# Fitting a minibinder to a bacterial acid phosphatase

How can a small protein grip a surface where oily rings lie among charged and polar groups? It has to cover the nonpolar faces without depriving their neighbours of hydrogen-bond partners. That was the problem on the class B acid phosphatase of Haemophilus influenzae, and the starting point was an 81-residue minibinder.

Target sequence: GKTEPYTQSGTNAREMLQEQAIHWISVDQIKQSLEGKAPINVSFDIDDTVMLFSSPCFYHGQQKFSPGKHDYLKNQDFWNEVNAGCDKYSIPKQIAIDLINMHQARGDQVYFFTGRTAGKVDGVTPILEKTFNIKNMHPVEFMGSRERTTKYNKTPAIISHKVSIHYGDSDDDVLAAKEAGVRGIRLMRAANSTYQPMPTLGGYGEEVLINSSY

Starting binder: MTDFERVLSEILREIREVGEEGLEEAVIRVPSNEAAYWPLEEIERLMDEIWEELERNGLRLINIEMNPEAVTLLVRKKKKQ

In silico complex, binder last:
Amino acid sequence: GKTEPYTQSGTNAREMLQEQAIHWISVDQIKQSLEGKAPINVSFDIDDTVMLFSSPCFYHGQQKFSPGKHDYLKNQDFWNEVNAGCDKYSIPKQIAIDLINMHQARGDQVYFFTGRTAGKVDGVTPILEKTFNIKNMHPVEFMGSRERTTKYNKTPAIISHKVSIHYGDSDDDVLAAKEAGVRGIRLMRAANSTYQPMPTLGGYGEEVLINSSY
Amino acid sequence: MTDFERVLSEILREIREVGEEGLEEAVIRVPSNEAAYWPLEEIERLMDEIWEELERNGLRLINIEMNPEAVTLLVRKKKKQ
């Protein structure tokens, strides 16, 4: 609300970062924290987490479905087009490749939970499977098409799949992990992300993956 | 020659130069005031051709930006493959 530091007049991300230490973590440190433990379930957001949200597919879709407006993300025709295979032109983040490879080498199961609305076809699942060489691929879960039953829309999926770590770029990812009582690790957005405003890193005391903008 | 064909041609040439020079990382920027408005078909062709050329030159696409001033790529040399 308006009384929170992030919403107060005159407050900015730099001031927030100066007030809180960021718990930076690397892929190797995550691996070390899991050493000797049995395989776990992990989940990822998609856009700006494992794929760049600034990719030509999303940039073009914004221009096509809401020229001069900001509501393309609520447009069903946009999601029907984007989810039908446009992600093959999205750029996977190198950091996400490394992270997913680390988890899969442990025998961990990888899930994808997205805030996107489902389209007529799910072209997203096969693209992610191929791009990240996912073993035992689980269909992407599209939270934008589900009735919200918790404060944060990914919380039920995190709980039902017994996820131990949820990765995402947005406040909602971090807060869904917190609501579910599991480890949430934030990834940074690339500077040219189409999704604004930029979140405040470490604003909820979460671990933030170092060098994770790409 | 269209703006699209010019921009694509220049990007491909610069990718080859980066590969020939053995650079670890490069920014390729080609001015265009039309790229923001290209139809999806041209964007798809652009991406297909860029990825193919990067692959031939041992490079990986890290990011691409298309705005009213330019098309800009960040590319890096692939590690052992």

The binder's second helix lay against target Pro56, His60, Lys88 and Tyr89, while its second strand reached target Leu52, Pro56, Ile91, Gln94, Asn192 and Tyr214. At each step, a script made substitutions in the incumbent, the best design up to that point. All structures and outcomes came from computational predictions, and none was measured.

## Step 1: p.Pro39Ser

Binder Pro39, in the loop before the second helix, only grazed target His60. With serine there, the design was predicted to bind more tightly and became the incumbent.

Serine touched His60 just as lightly. Elsewhere, binder Met66 gained contact with target Tyr59, and binder Ile64 lost a backbone hydrogen bond to target Asn192. Removing proline's rigid ring may have let the neighbouring structure settle.

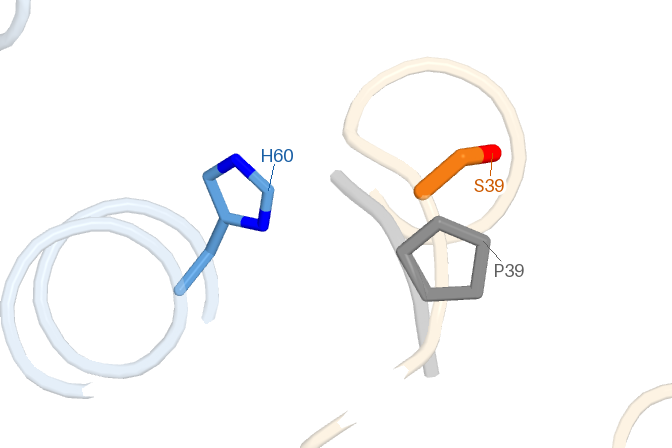
Binder p.Pro39Ser is shown beside target His60, with the old side chain gray, the new one orange and the target blue. In every panel, a dashed line is a polar contact in that particular model; some don't hold up in repeat predictions, and the text doesn't count them.

## Step 2: p.Val27Tyr

Val27, on the binder's first strand, had no lasting contact with the target. Tyrosine left predicted binding essentially unchanged, and the incumbent stayed. The ring found no stable partner either, so its bulk probably mattered little, although contacts shifted elsewhere.

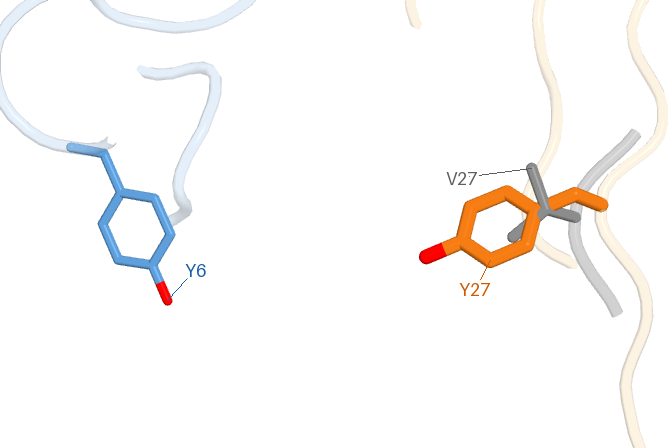
Binder p.Val27Tyr is shown with target Tyr6.

## Step 3: p.Asn67Leu

Binder Asn67, on the second strand, brushed target Tyr59. Computed binding went down with leucine, which was discarded. The new side chain made no persistent target contact, and binder Arg60 stopped packing against target Gln94. Perhaps a polar group suited this peripheral position better.

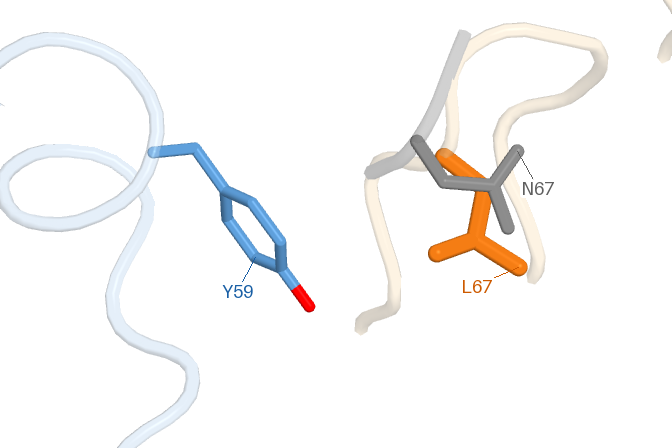
Binder p.Asn67Leu appears with target Tyr59.

## Step 4: p.Met66Thr

Next door, binder Met66 lay against both Pro56 and Tyr59 of the target. The modelled interaction got weaker with threonine, so methionine remained.

Threonine reached only Pro56, and new hydrogen bonds elsewhere did not compensate. A short, branched side chain apparently could not span the two rings as methionine had.

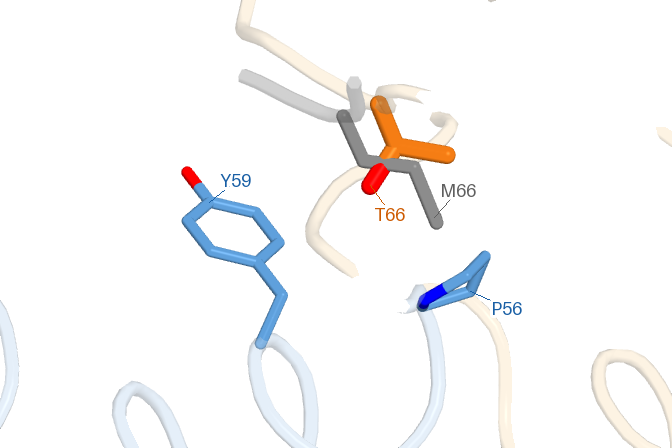
Binder p.Met66Thr is drawn with target Pro56 and Tyr59.

## Step 5: p.Leu40Tyr and p.Arg60Leu

Leu40, in the binder's second helix, rested on target His60, while Arg60, on its second strand, packed against and hydrogen-bonded to target Gln94. The pair of substitutions was predicted to be deleterious and was dropped.

The tyrosine kept His60 and added packing and a hydrogen bond with target Glu81. The new leucine touched Gln94, but its side chain could not hydrogen-bond. That loss may have contributed, though neither substitution was tested alone.

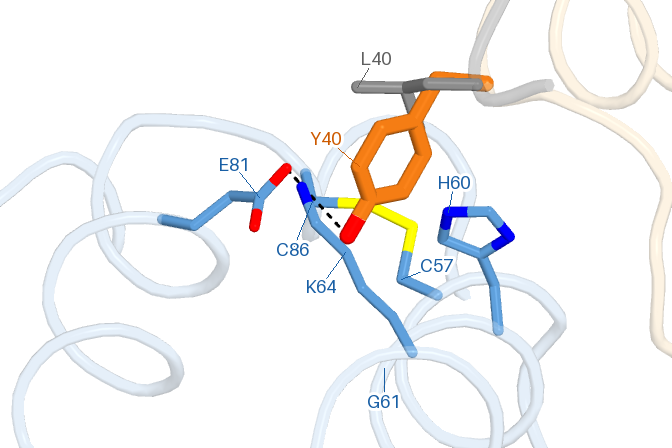
Binder p.Leu40Tyr is shown among target residues including His60, Glu81 and Cys86.

## Step 6: p.Trp51Met

Trp51, in the binder's second helix, leaned on target Tyr89. Methionine reduced predicted binding, and the incumbent was retained.

The smaller side chain had no steady hold on the target, and binder Glu65 lost contact with target Asn192. In this sequence context, methionine seemed unable to replace the packing of the broad indole ring.

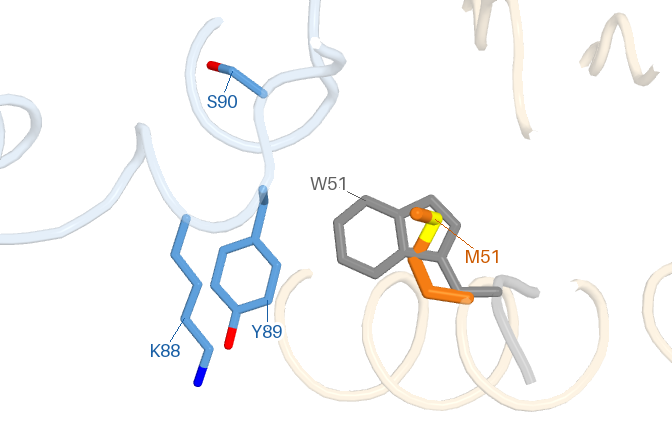
Binder p.Trp51Met appears with target Lys88, Tyr89 and Ser90.

## Step 7: p.Ile62Leu

Binder Ile62, on the second strand, sat against target Tyr214. Leucine was predicted to be neutral and was not adopted. It met the same ring, suggesting that this nonpolar contact tolerated either branching pattern.

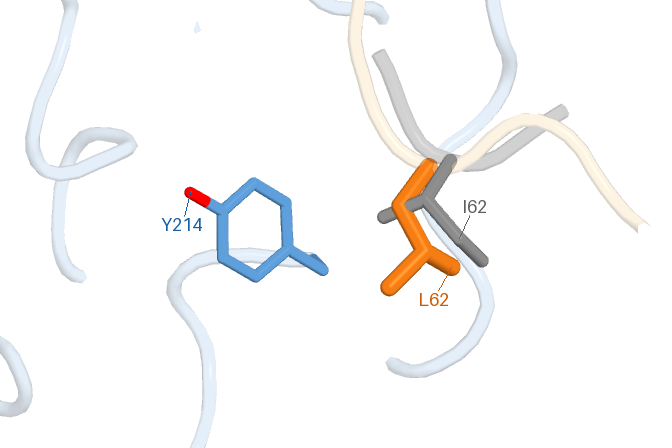
Binder p.Ile62Leu is shown beside target Tyr214.

## Step 8: p.Glu44Val

Binder Glu44, in the second helix, packed against target Tyr89. The valine variant was predicted to bind more weakly and was set aside.

Valine still touched Tyr89, but binder Met47 no longer did. Branched close to the backbone and poorly suited to helices, valine may have disturbed how this helix met the ring.

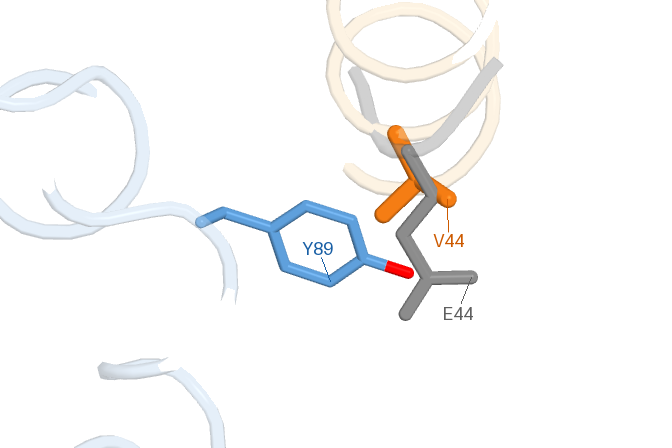
Binder p.Glu44Val is drawn with target Tyr89.

## Step 9: p.Ser39Tyr and p.Leu73Ile

Binder Ser39 skimmed target His60 from its loop, and binder Leu73, on the third strand, had no regular target partner. Computed binding went down when both were replaced, so the incumbent stood.

Neither new residue engaged the target steadily, and binder Met66 lost its packing with target Pro56 and Tyr59. That indirect loss was a plausible cause, but could not be assigned to either substitution.

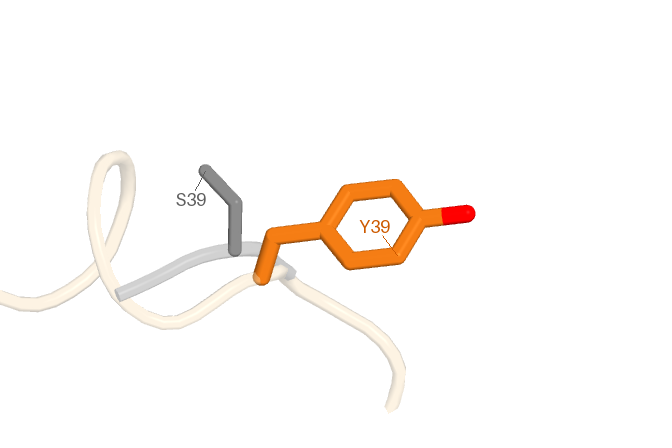
Binder p.Ser39Tyr is shown with no target residue near enough to draw.

## Step 10: p.Glu65Lys

Glu65, on the binder's second strand, rested against target Asn192. Reversing its charge was predicted to be deleterious, and glutamate stayed.

Lysine preserved that contact, but binder Arg60, Asn63 and Ile64 lost their packing with target Gln94, Tyr214 and Ile91, respectively. The cost seemed to be spread along the strand, despite some new contacts farther on.

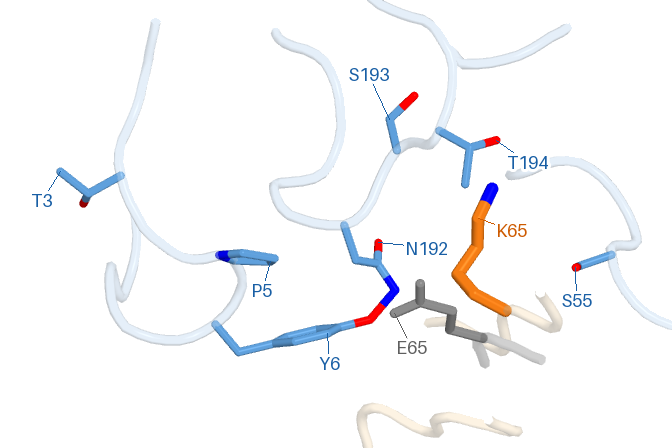
Binder p.Glu65Lys appears among target residues including Ser55, Asn192 and Ser193.

## Step 11: p.Asn63Gly and p.Glu69Tyr

Binder Asn63, on the second strand, nestled against target Leu52 and Tyr214 and hydrogen-bonded to target Ser54 and Asn192. Binder Glu69, in a loop, made no consistent contact. Predicted binding was greatly reduced, and the pair was rejected.

The binder could no longer be placed reliably, leaving no new contacts to interpret. Glycine would remove a well-connected amide and loosen the strand, making it the likelier cause, although the tyrosine could have contributed.

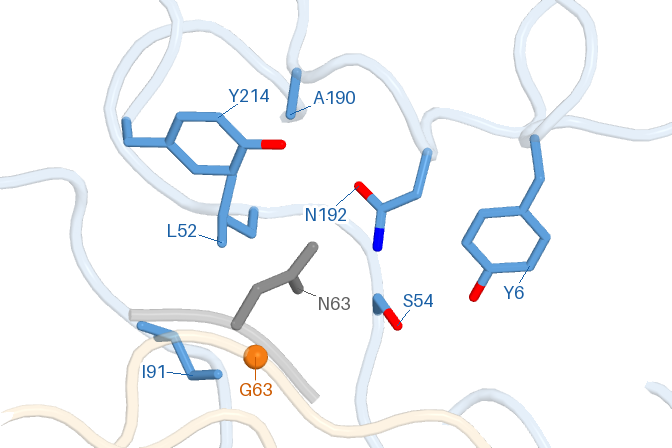
Binder p.Asn63Gly is shown among target residues including Leu52, Ser54, Asn192 and Tyr214.

## Step 12: p.Ala36Glu and p.Met66Phe

Binder Ala36, in a loop, touched target Tyr59 and Gln63, while binder Met66 bridged target Pro56 and Tyr59. The modelled interaction got weaker, and neither substitution was kept.

Phenylalanine retained both partners, whereas glutamate kept only Tyr59. Either a new charge or a rigid ring might have fitted poorly around that shared tyrosine.

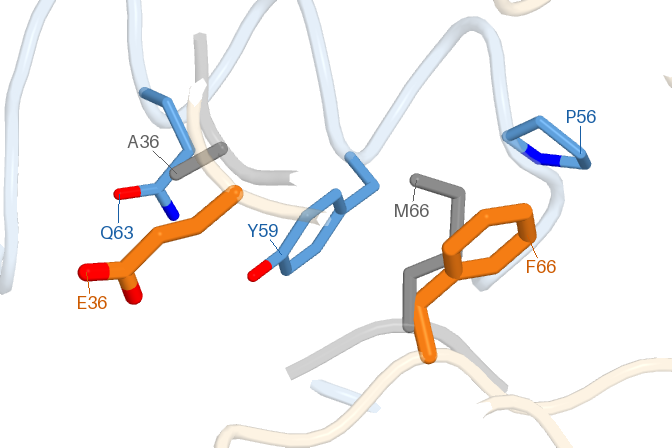
Binder p.Met66Phe and p.Ala36Glu are drawn with target Pro56, Tyr59 and Gln63.

## Step 13: p.Glu44Lys and p.Pro68Asp

Binder Glu44 lay on target Tyr89, and binder Pro68, in a loop, made glancing contact with target Tyr59. Predicted binding was slightly improved, and this double variant became the incumbent.

Both replacements kept their predecessors' contacts, while binder Leu40 gained packing with target Glu81. Lysine, like glutamate, could plausibly lay its unbranched stem against the ring, but the small gain could not be credited to either substitution alone.

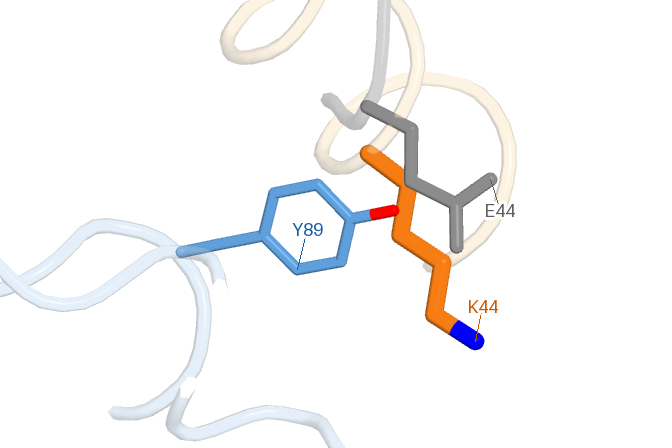
Binder p.Glu44Lys appears beside target Tyr89.

## Step 14: p.Arg16Lys

Arg16, in the binder's first helix, had no sustained target contact. Computed binding stayed about level with lysine, and arginine was retained. Lysine also found no partner, as might be expected of a charge-preserving exchange away from the interface.

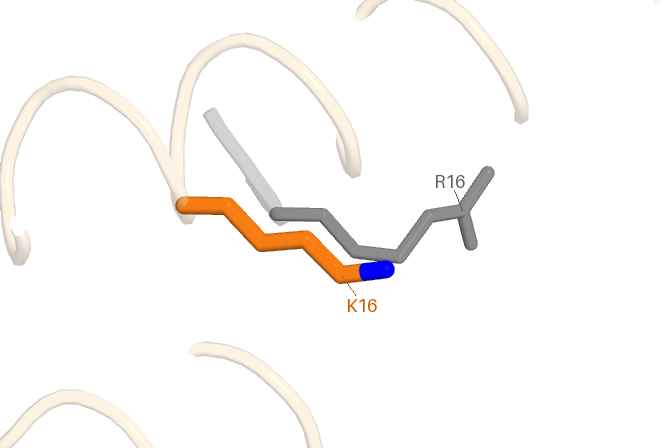
Binder p.Arg16Lys is shown with no target residue in drawing range.

## Step 15: p.Arg60His and p.Met66Leu

On the binder's second strand, Arg60 packed against and hydrogen-bonded to target Gln94, and Met66 covered target Pro56 and Tyr59. Together the substitutions were predicted to be neutral, leaving the incumbent in place.

Histidine kept only the packing, and leucine merely grazed Tyr59. The binder shifted, its Trp51 leaving target Lys88 and Tyr89 while its Ala36 and Tyr37 gained backbone hydrogen bonds to target Gln63. Those gains may have offset the losses, so the tie did not show that the residues were interchangeable.

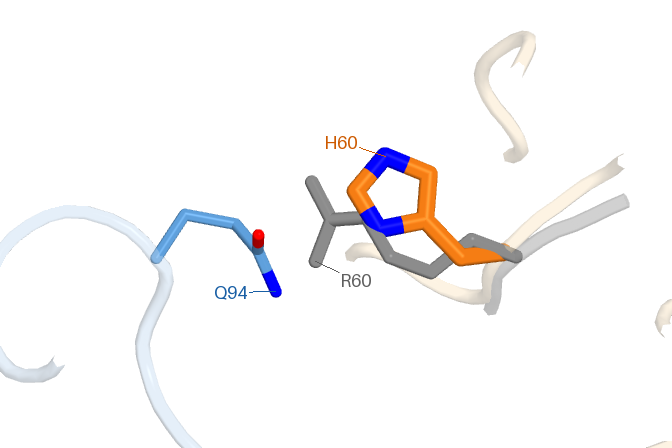
Binder p.Arg60His is drawn with target Gln94.

## Step 16: p.Val27Ile and p.Arg60Lys

Binder Val27 now lightly touched target Tyr6, and binder Arg60 still held target Gln94. The variant was predicted to bind more weakly and was not carried forward.

Isoleucine met target Pro5, while lysine kept the hydrogen bond to Gln94 without the packing. The binder moved, and its Asn63 lost target Asn192 and Tyr214. That disruption may explain the decline, whichever substitution prompted it.

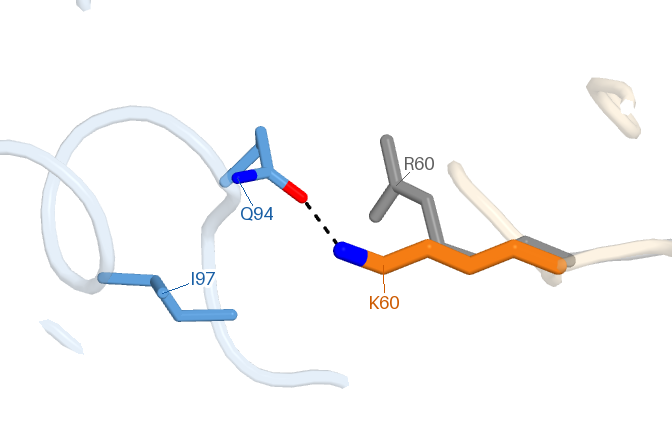
Binder p.Arg60Lys appears with target Gln94 and Ile97.

## Step 17: p.Trp51Met

In an incumbent now carrying Lys44 and Asp68, binder Trp51 lay against target Lys88 and Tyr89. Methionine was predicted to be beneficial, and the variant became the incumbent.

Methionine packed against Tyr89, and binder Asp48 gained a salt bridge to target Lys88 and a hydrogen bond to Tyr89, although binder Arg60 lost its hydrogen bond to target Gln94. Removing the bulky indole may have let the aspartate approach. The same substitution had reduced predicted binding in step 6, so its benefit appeared to depend on binder Lys44, Asp68 or both.

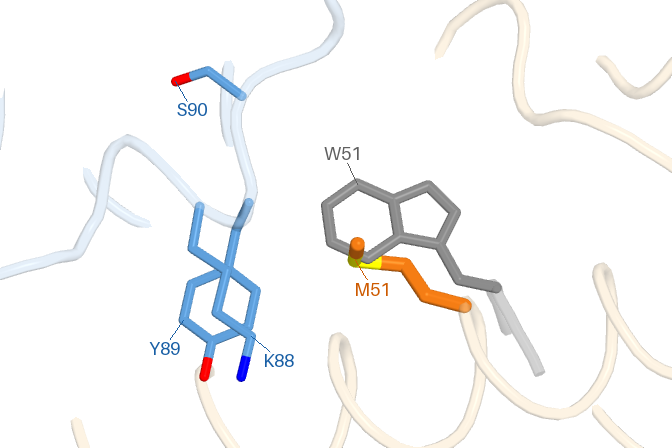
Binder p.Trp51Met is shown with target Lys88, Tyr89 and Ser90.

## Step 18: p.Lys44Val

Binder Lys44 rested on target Tyr89 from the second helix. With valine, computed binding went down sharply, and lysine stayed.

Valine still met Tyr89, but the salt bridge from binder Asp48 to target Lys88 disappeared. Binder Ala36 also left target Gln63, and binder Trp38 lost its backbone hydrogen bond to target His60. As in step 8, valine may have unsettled the helix while keeping its own contact.

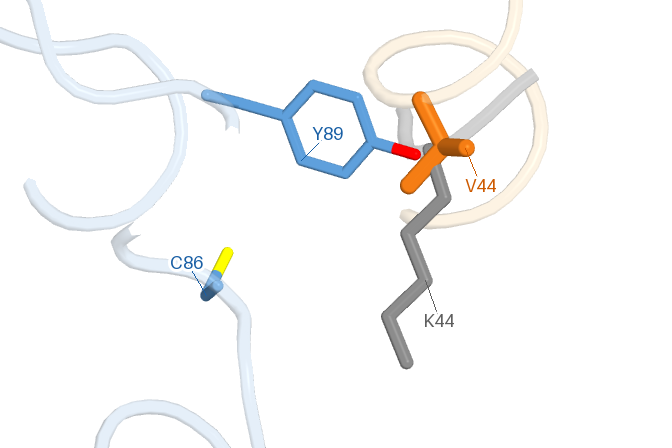
Binder p.Lys44Val is drawn with target Cys86 and Tyr89.

## The design with p.Pro39Ser, p.Glu44Lys, p.Trp51Met and p.Pro68Asp

The best design came from step 17. It was predicted to bind far more tightly than the starting binder, with moderate confidence in the modelled interface.

Final binder: MTDFERVLSEILREIREVGEEGLEEAVIRVPSNEAAYWSLEEIKRLMDEIMEELERNGLRLINIEMNDEAVTLLVRKKKKQ

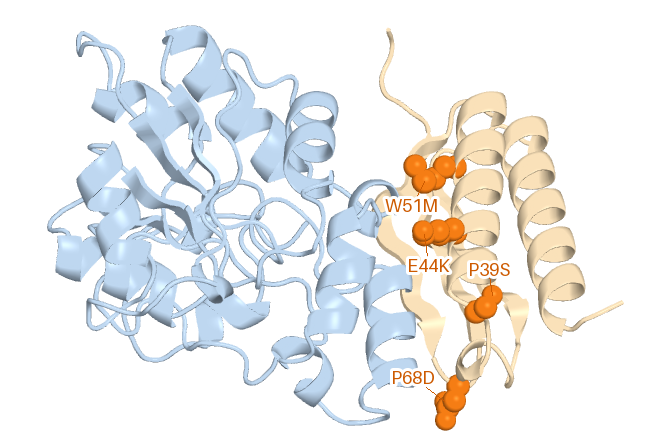
The whole complex is shown with the target pale blue, the binder pale orange and the side chains changed from the start as orange spheres.

What did this target want? The predictions favored nonpolar cover for target Pro56, supplied by binder Ile43, Met47, Ile64 and Met66, with the flexible Met66 also reaching target Tyr59. On either flank, binder Leu40 met target His60 and Glu81, and binder Leu61 met target Ile91.

Around target Lys88 and Tyr89, they favored a combination on the binder's helix: a long, helix-friendly side chain at 44, aspartate at 48 and methionine at 51, the last only once Lys44 and Asp68 were present. They also favored serine at binder position 39 and designs that kept binder Asn63 hydrogen-bonded to target Asn192.

In the binder, the predictions disfavored valine at 44, lysine at 65, threonine at 66 and leucine at 67, and probably glycine at 63, though it was never tested alone. Above all, they favored side chains that kept both helix and strand seated, since preserving one residue's contact was often insufficient when its neighbours lost theirs.